# Side-chain swaps in a nanobody against a bacterial carrier domain

The surface this nanobody covers is mostly helical, with leucine, valine and methionine side chains set among charged and polar ones. It belongs to the target, a bacterial carrier domain-containing protein. All structures and binding outcomes here are computed, and none has been measured.

Target sequence: MLQNQDHILQRLTAVFRDVLDLDDLELKLTTTANDVEGWDSLAHVRLMVATEQEFKVRLTTVEVSSLKNVGELVSAIAEKTTAKAS

Starting nanobody: DVQLVESGGGLVQPGGSLRLSCAASGFTSNNVILGWFRQAPGKEREFIGGISLYYGITYYAVSVKGRFTISRDNSKNTLYLQMNSLRPEDTAVYYCAAMSLYSSRRGNYFDYWGQGTLVTVSS

The predicted pose of the binder on its target:
């Protein structure tokens, strides 16, 4: 459970680094868009599409527009990848 | 190839309204953000709003929020900018632009631009 979230967070960090061009970025579950340089509304859409590609999941419009922090994104990914594996 | 063609610019009095159109073609998928920019004489281009075709989310710069509305006609592949309560400071060349969400380019960058349409707000 916690190790699964850690693996998701590590992979997500790599996605964010590439999209935002921030090679030293570290994500925490509590990280918000305000904590990260360049994570504006345009970048947010790019990040969500890249996340879907990395984890082979689909995010709904409501999910994309209502995320408060990285932890909510990690939880959504974990739920969707667990359901796909079944 | 992607092509963007703006139209609908013109002269309008303060307090008036104007609707701009952007005919967009050549996209192979919905992994695109379409946006509106403007550039007043002697100023840098300013992002004023956009729409993600993939998620359908619209967003606006603070300077135009509540006065401008972005919409899309899927049947005509046309993006609209409805501008209300126009002010002299809205005078600018307005550009339609597009960004591919699958681009390997880092950062937020619009790859495709129209030629622009002039909006003049003057009494």
């Amino acid at each position: 459970m916690l190790q699964n979230q850690d693996h998701i967070l590590q992979r997500l960090t790599a996605v964010f680094r590439d999209v935002l061009d921030l090679d030293d970025l570290e994500l925490k579950l509590t990280t918000t868009a305000n904590d990260v340089e360049g994570w504006d509304s345009l970048a947010h859409v790019r990040l969500m599409v890249a996340t879907e590609q990395e984890f082979k999941v689909r995010l709904t419009t409501v999910e994309v527009s209502s995320l408060k922090n990285v932890g909510e994104l990690v939880s959504a990914i974990a739920e969707k990848t667990t359901a796909k594996a079944s | 190839d992607v092509q963007l063609v703006e139209s609908g610019g013109g002269l309008v009095q303060p307090g008036g309204s104007l609707r701009l159109s952007c005919a967009a073609s050549g996209f192979t998928s919905n992994n695109v953000i379409l946006g509106w920019f403007r550039q007043a004489p002697g100023k840098e281009r300013e992002f004023i709003g956009g729409i993600s075709l993939y998620y359908g989310i619209t967003y606006y710069a603070v300077s135009v929020k509540g006065r401008f509305t972005i919409s899309r006609d899927n049947s005509k592949n046309t993006l609209y900018l409805q501008m209300n309560s126009l002010r002299p400071e809205d005078t600018a060349v307005y550009y339609c632009a597009a960004m591919s969400l699958y681009s390997s380019r880092r950062g937020n960058y619009f790859d495709y631009w129209g030629q622009g349409t002039l909006v003049t707000v003057s009494s």

At the start, the nanobody's CDR2 loop lies over target V45, M48, V49 and V64, while CDR3 reaches around target R46. Swaps are always in the nanobody, and each design is built on and compared with the best so far, called the baseline.

## N108M+F110E

Following N108M+F110E, how does binding compare with the baseline? It is predicted to be comparable, and the baseline stays.

In CDR3, N108 hydrogen-bonds to target D40 and touches A43, while F110 rests on target L42. Neither replacement makes a lasting contact. The nanobody docks differently, however, so this says little about their value in the original pose.

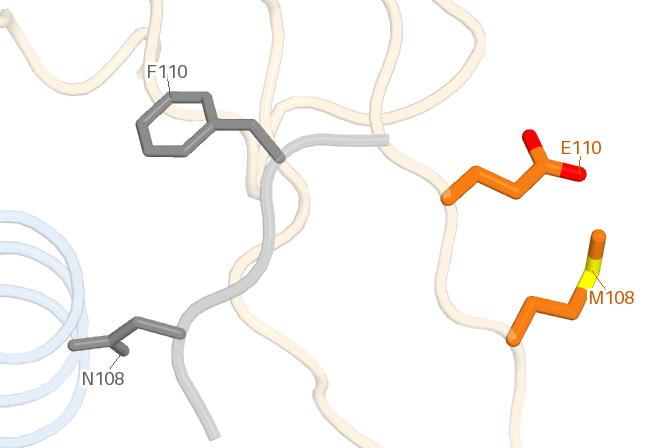
N108M+F110E with the old binder overlaid on the new pose: old side chains are gray, new ones orange, and target residues, blue elsewhere, are too distant to draw. Throughout, dashed lines are the polar contacts of just the one model drawn; the text goes by what most predictions agree on, which may be fewer bonds.

## S52D

Can I order S52D without worrying about losing binding? Yes, predicted binding improves greatly, and this becomes the baseline.

Serine and aspartate both sit against target V45 from CDR2, and the nanobody's Y55 gains packing against target T61. Aspartate may help position the loop, but the contacts alone don't explain so large a gain.

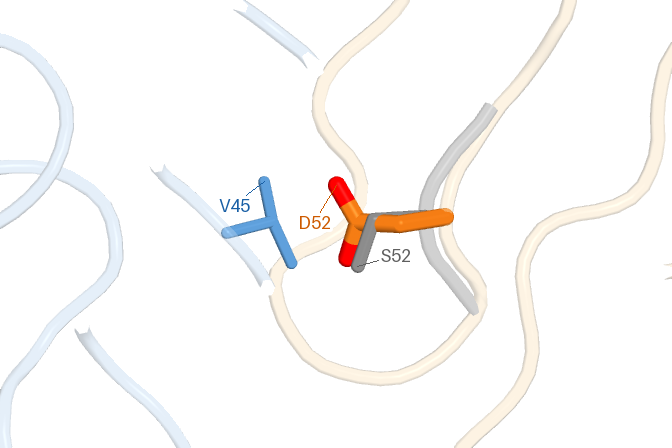
S52D beside target V45.

## Y54R+R106S+N108D

What is the expected outcome of Y54R+R106S+N108D? Binding is likely much impaired.

Y54 lies against target V49 and hydrogen-bonds to E52, R106 touches target D21, and N108 hydrogen-bonds to target D40. The variant has no reliable placement. An aspartate facing D40 could be repelled, though any of the three swaps may contribute.

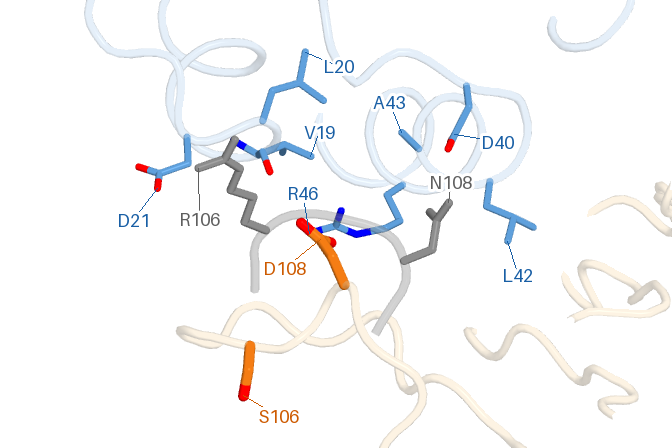
R106S+N108D overlaid on the baseline pose, near target D21, D40 and L42.

## S100T+R106S

How does the nanobody fare after S100T+R106S? It is predicted to bind far worse.

S100 has no stable target contact, whereas R106 leans on target D21. Removing a positive charge beside that acidic residue is a plausible cost, but without a trustworthy modelled complex the cause stays open.

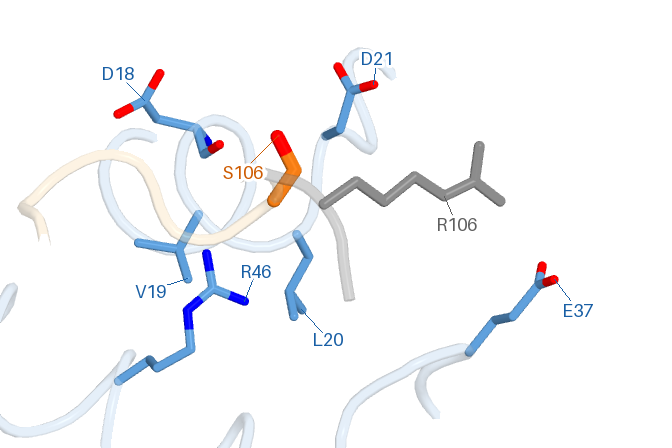
R106S overlaid on the baseline pose, near target D18, L20 and D21.

## I33V+S104E+G107W

Is I33V+S104E+G107W safe to order? No, binding likely drops sharply.

I33 in CDR1 touches target L42, S104 holds no contact, and the backbone of G107 hydrogen-bonds to target R46. No convincing complex emerges, perhaps because tryptophan cannot fit where glycine brings the backbone so close.

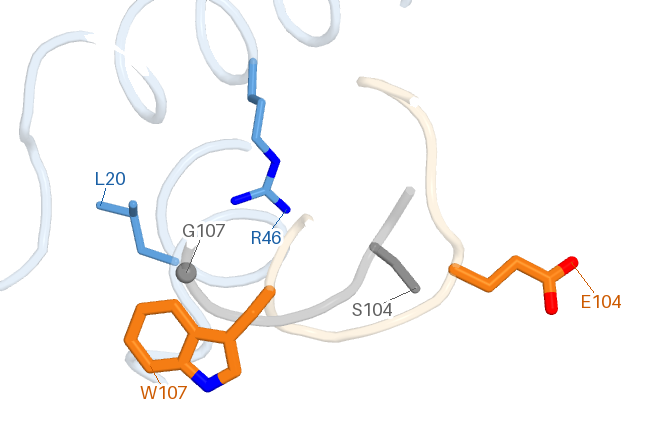
S104E+G107W overlaid on the baseline pose, with target L20 and R46.

## D52N+M99T+F110I

What should we expect from D52N+M99T+F110I? Computed binding is far weaker.

The original residues meet target V45, R46 and L42, respectively. The swaps remove a charge and shrink two hydrophobic side chains, leaving the docking uncertain and their effects inseparable.

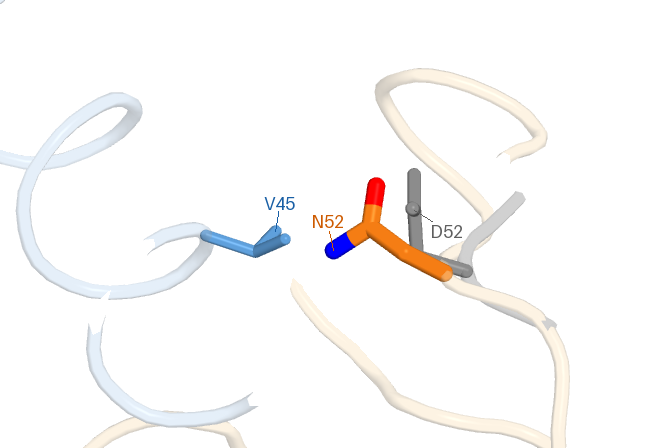
D52N overlaid on the baseline pose, beside target V45.

## D52Y

With D52Y alone, how does binding compare? It is predicted to be far worse.

Aspartate fits against target V45, while the tyrosine variant finds no dependable pose. Since serine also fits, the ring may be too bulky here.

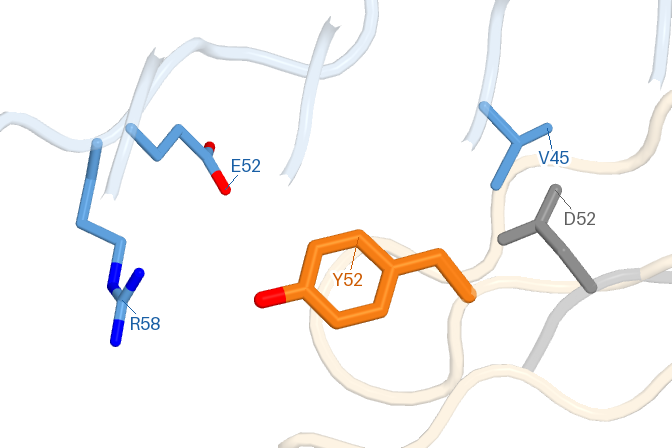
D52Y with target V45, E52 and R58.

## Y55V+L101S

Can I make Y55V+L101S and keep binding? No, a steep drop is expected.

Y55 contacts target V45, M48, V49, T61 and V64 and hydrogen-bonds to E52. L101 covers target V45, R46 and V49. The variant cannot be placed reliably, probably because smaller side chains leave this hydrophobic patch poorly covered.

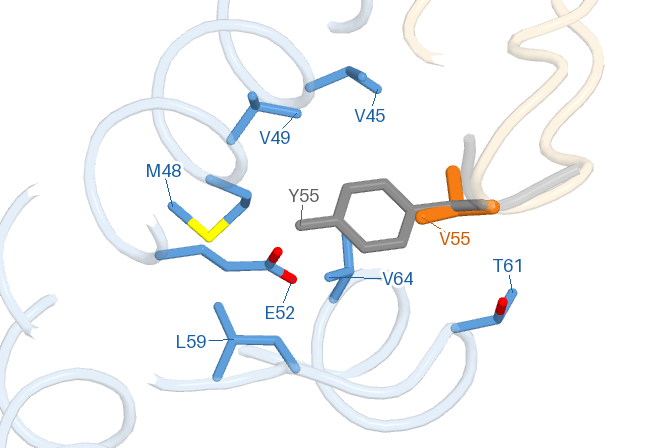
Y55V overlaid on the baseline pose, among target V45, M48, V49, E52 and V64.

## Y59I+R106Y+F110Y

What is the forecast for Y59I+R106Y+F110Y? Binding is likely impaired.

Y59 spans target S41, L42 and V45, but isoleucine reaches only S41. Residue 106 moves from target D21 to L20, Y110 only grazes target L42, and N108 loses its hydrogen bond to target D40. Thinner coverage of L42 may be part of the cost.

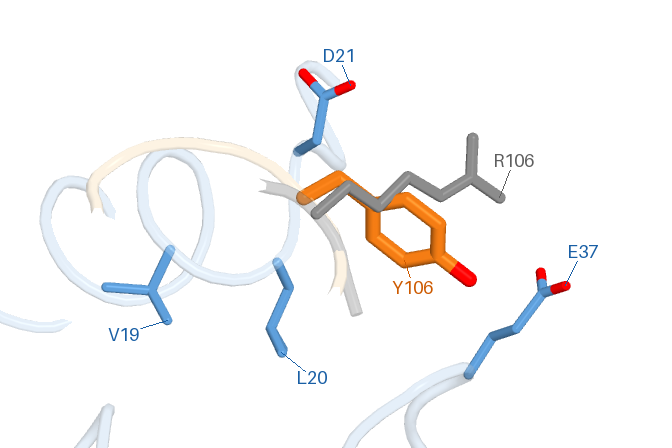
R106Y near target V19, L20, D21 and E37.

## Y54R+I57M+N108D

Where does Y54R+I57M+N108D leave binding? It is predicted to fall far below the baseline.

Y54 and N108 hydrogen-bond to target E52 and D40, and I57 sits on target T61 and V64. The variant has no credible pose. Both designs containing Y54R+N108D fare badly, which casts suspicion on that pair without separating its members.

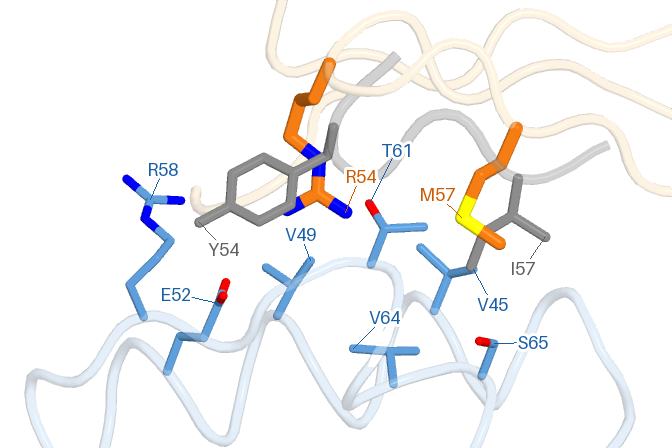
Y54R+I57M with target V49, E52, R58, T61 and V64.

## L101I

Can I order L101I without sacrificing binding? Yes, predicted binding holds steady, though the swap isn't carried forward.

Both isomers contact target V45, R46 and V49, suggesting that hydrophobic bulk matters more here than where the side chain branches.

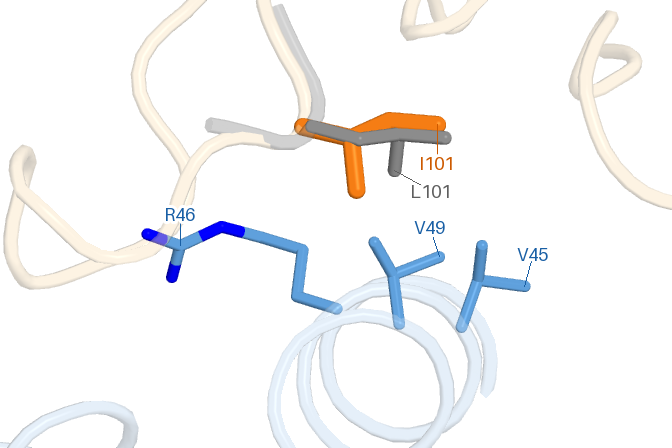
L101I against target V45, R46 and V49.

## I33L+Y54F

What is the expected result of I33L+Y54F? Binding is likely improved, and both swaps join S52D in the baseline.

L33 still touches target L42. F54 keeps its ring against target V49 and E52 but gives up the hydrogen bond. Elsewhere, R105 trades a backbone hydrogen bond with target R46 for a salt bridge to D18 and contact with D21, while the nanobody's Y59 and L101 lose some packing. These mixed changes don't reveal which swap helps.

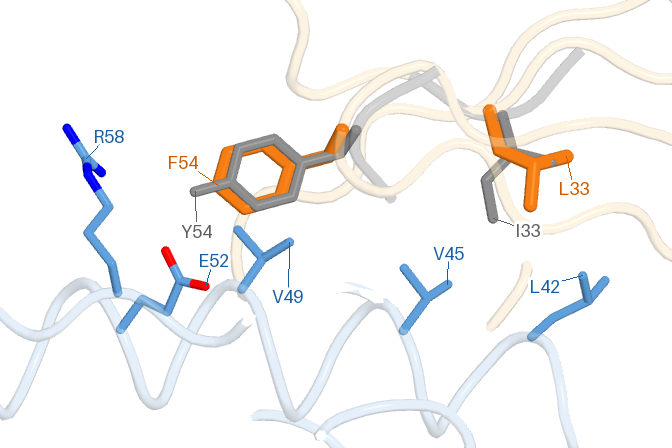
I33L+Y54F with target L42, V45, V49 and E52.

## F54Y+Y59Q+S100T

Following F54Y+Y59Q+S100T, how does the nanobody compare? It is predicted to bind better and becomes the baseline.

Restoring Y54 recovers the hydrogen bond to target E52. Q59 gives up contact with target L42 but hydrogen-bonds to S41, a suitable partner for its amide. T100, like serine, makes no persistent contact.

Y55 also gains a hydrogen bond to the backbone of target M48, and M99 and Y102 add packing against target L42 and A50. Better polar pairing may explain the gain, though no swap is isolated.

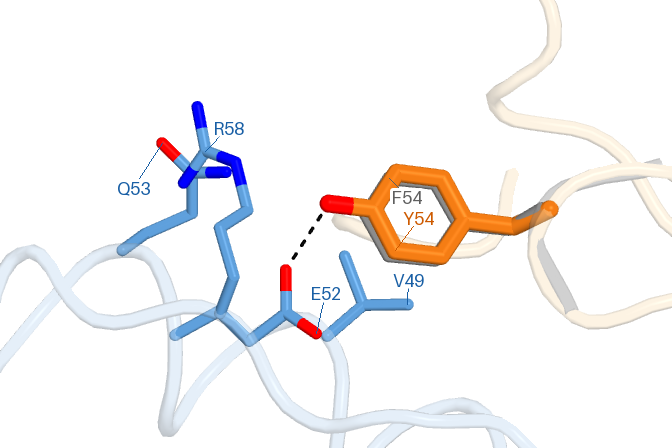
F54Y near target V49, E52, Q53 and R58.

## Y55V+M99L+S103T

Is Y55V+M99L+S103T a safe order? No, binding likely falls a long way.

Y55 carries extensive packing and hydrogen bonds, M99 touches target L42 and R46, and S103 has no regular partner. As with the earlier Y55V design, no reliable complex emerges. That points to the lost tyrosine, although it is never swapped alone.

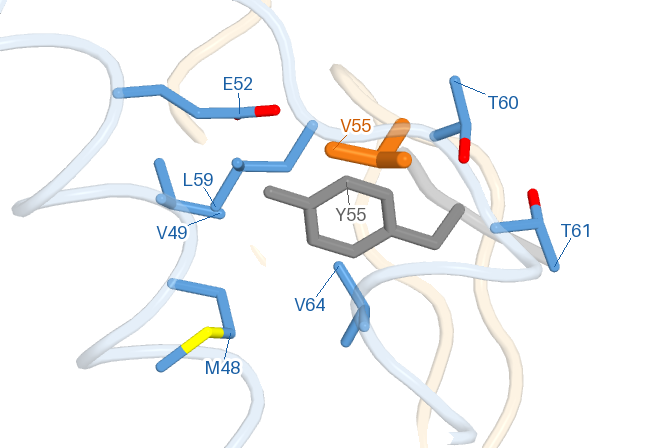
Y55V among target M48, V49, E52, T61 and V64.

## I57M+S103G

What is predicted for I57M+S103G? Binding is likely comparable, so the baseline stands.

M57 keeps the contacts with target T61 and V64 and adds S65, while G103 just brushes target R46. Meanwhile, Y55 and Q59 lose hydrogen bonds to target M48 and S41, and M99 leaves target L42. The gains and losses may cancel.

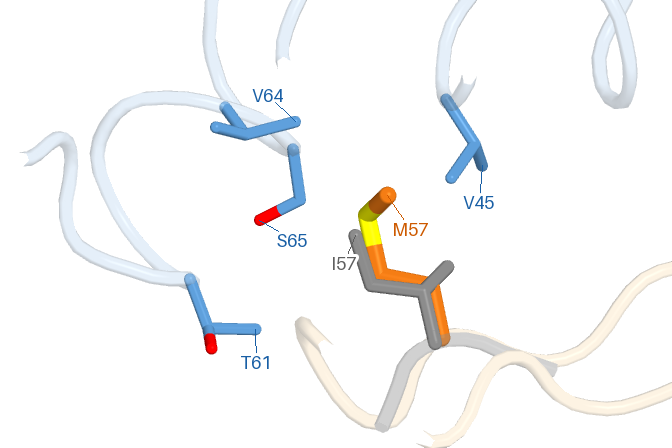
I57M with target V45, T61, V64 and S65.

## R105K

How does R105K compare with the baseline? Modelled binding is about the same, and arginine stays.

In this baseline R105 no longer holds a steady contact. K105 keeps the charge and hydrogen-bonds to target R46 through its backbone, an interaction arginine also made earlier.

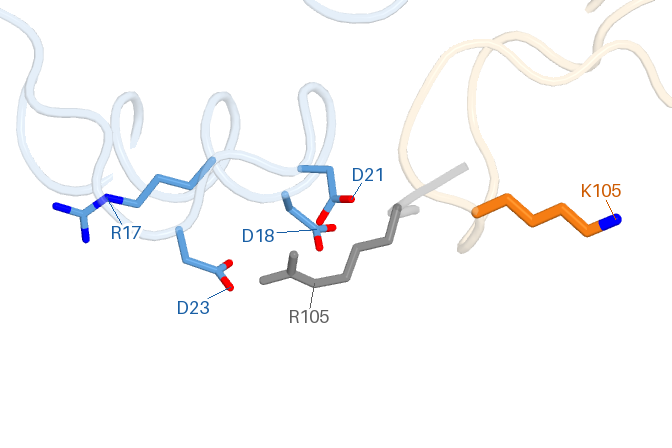
R105K near target R17, D18, D21 and D23.

## Y54R+S104Y

Can I order Y54R+S104Y without losing binding? No, it likely drops.

R54 still touches target V49 and replaces tyrosine's hydrogen bond to E52 with a salt bridge, but it also comes close to the target's positively charged R58. Y104 adds contacts with target D18 and V19 that serine lacked. Repulsion may outweigh these additions, consistent with the losses in the other Y54R designs.

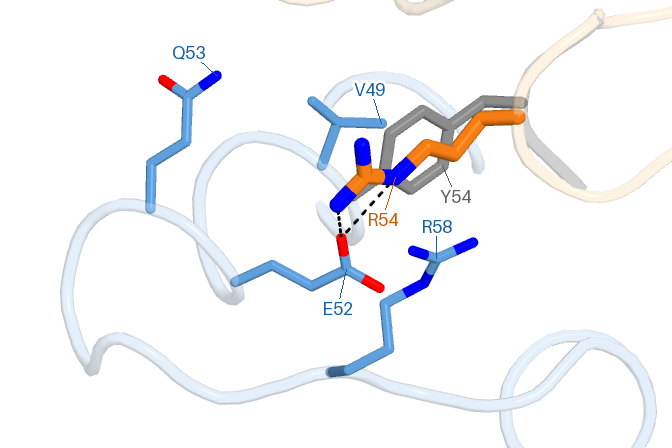
Y54R with target V49, E52, Q53 and R58.

## The resulting design: I33L+S52D+Y59Q+S100T

The best design carries these four swaps. It has a confidently modelled interface and is predicted to bind far better than the start.

Its sequence: DVQLVESGGGLVQPGGSLRLSCAASGFTSNNVLLGWFRQAPGKEREFIGGIDLYYGITQYAVSVKGRFTISRDNSKNTLYLQMNSLRPEDTAVYYCAAMTLYSSRRGNYFDYWGQGTLVTVSS

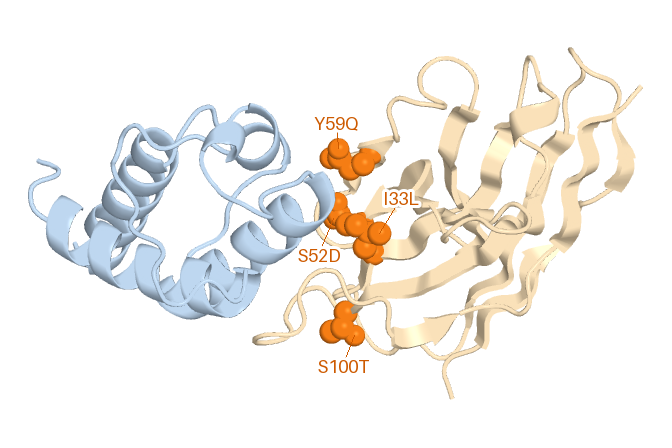
The final complex, with the target pale blue, the nanobody pale orange and the side chains of I33L+S52D+Y59Q+S100T as orange spheres.

## What this target wants from a binder

The predictions favor hydrophobic cover with polar partners at its edges. In CDR2, that means tyrosine at 55 over target V45, M48 and V49, an aromatic ring at 54, and isoleucine or methionine at 57. Aspartate at 52 is the only improvement isolated to one swap, while glutamine at 59 appears to suit target S41.

The nanobody's L33, F47, M99 and F110 surround target L42, and either leucine or isoleucine serves at 101. G107 and N108 supply hydrogen bonds to target R46 and D40.

The predictions disfavor tyrosine at 52. With less certainty, because these swaps come in combinations, they also argue against arginine at 54, valine at 55, serine at 106, tryptophan at 107 and aspartate at 108.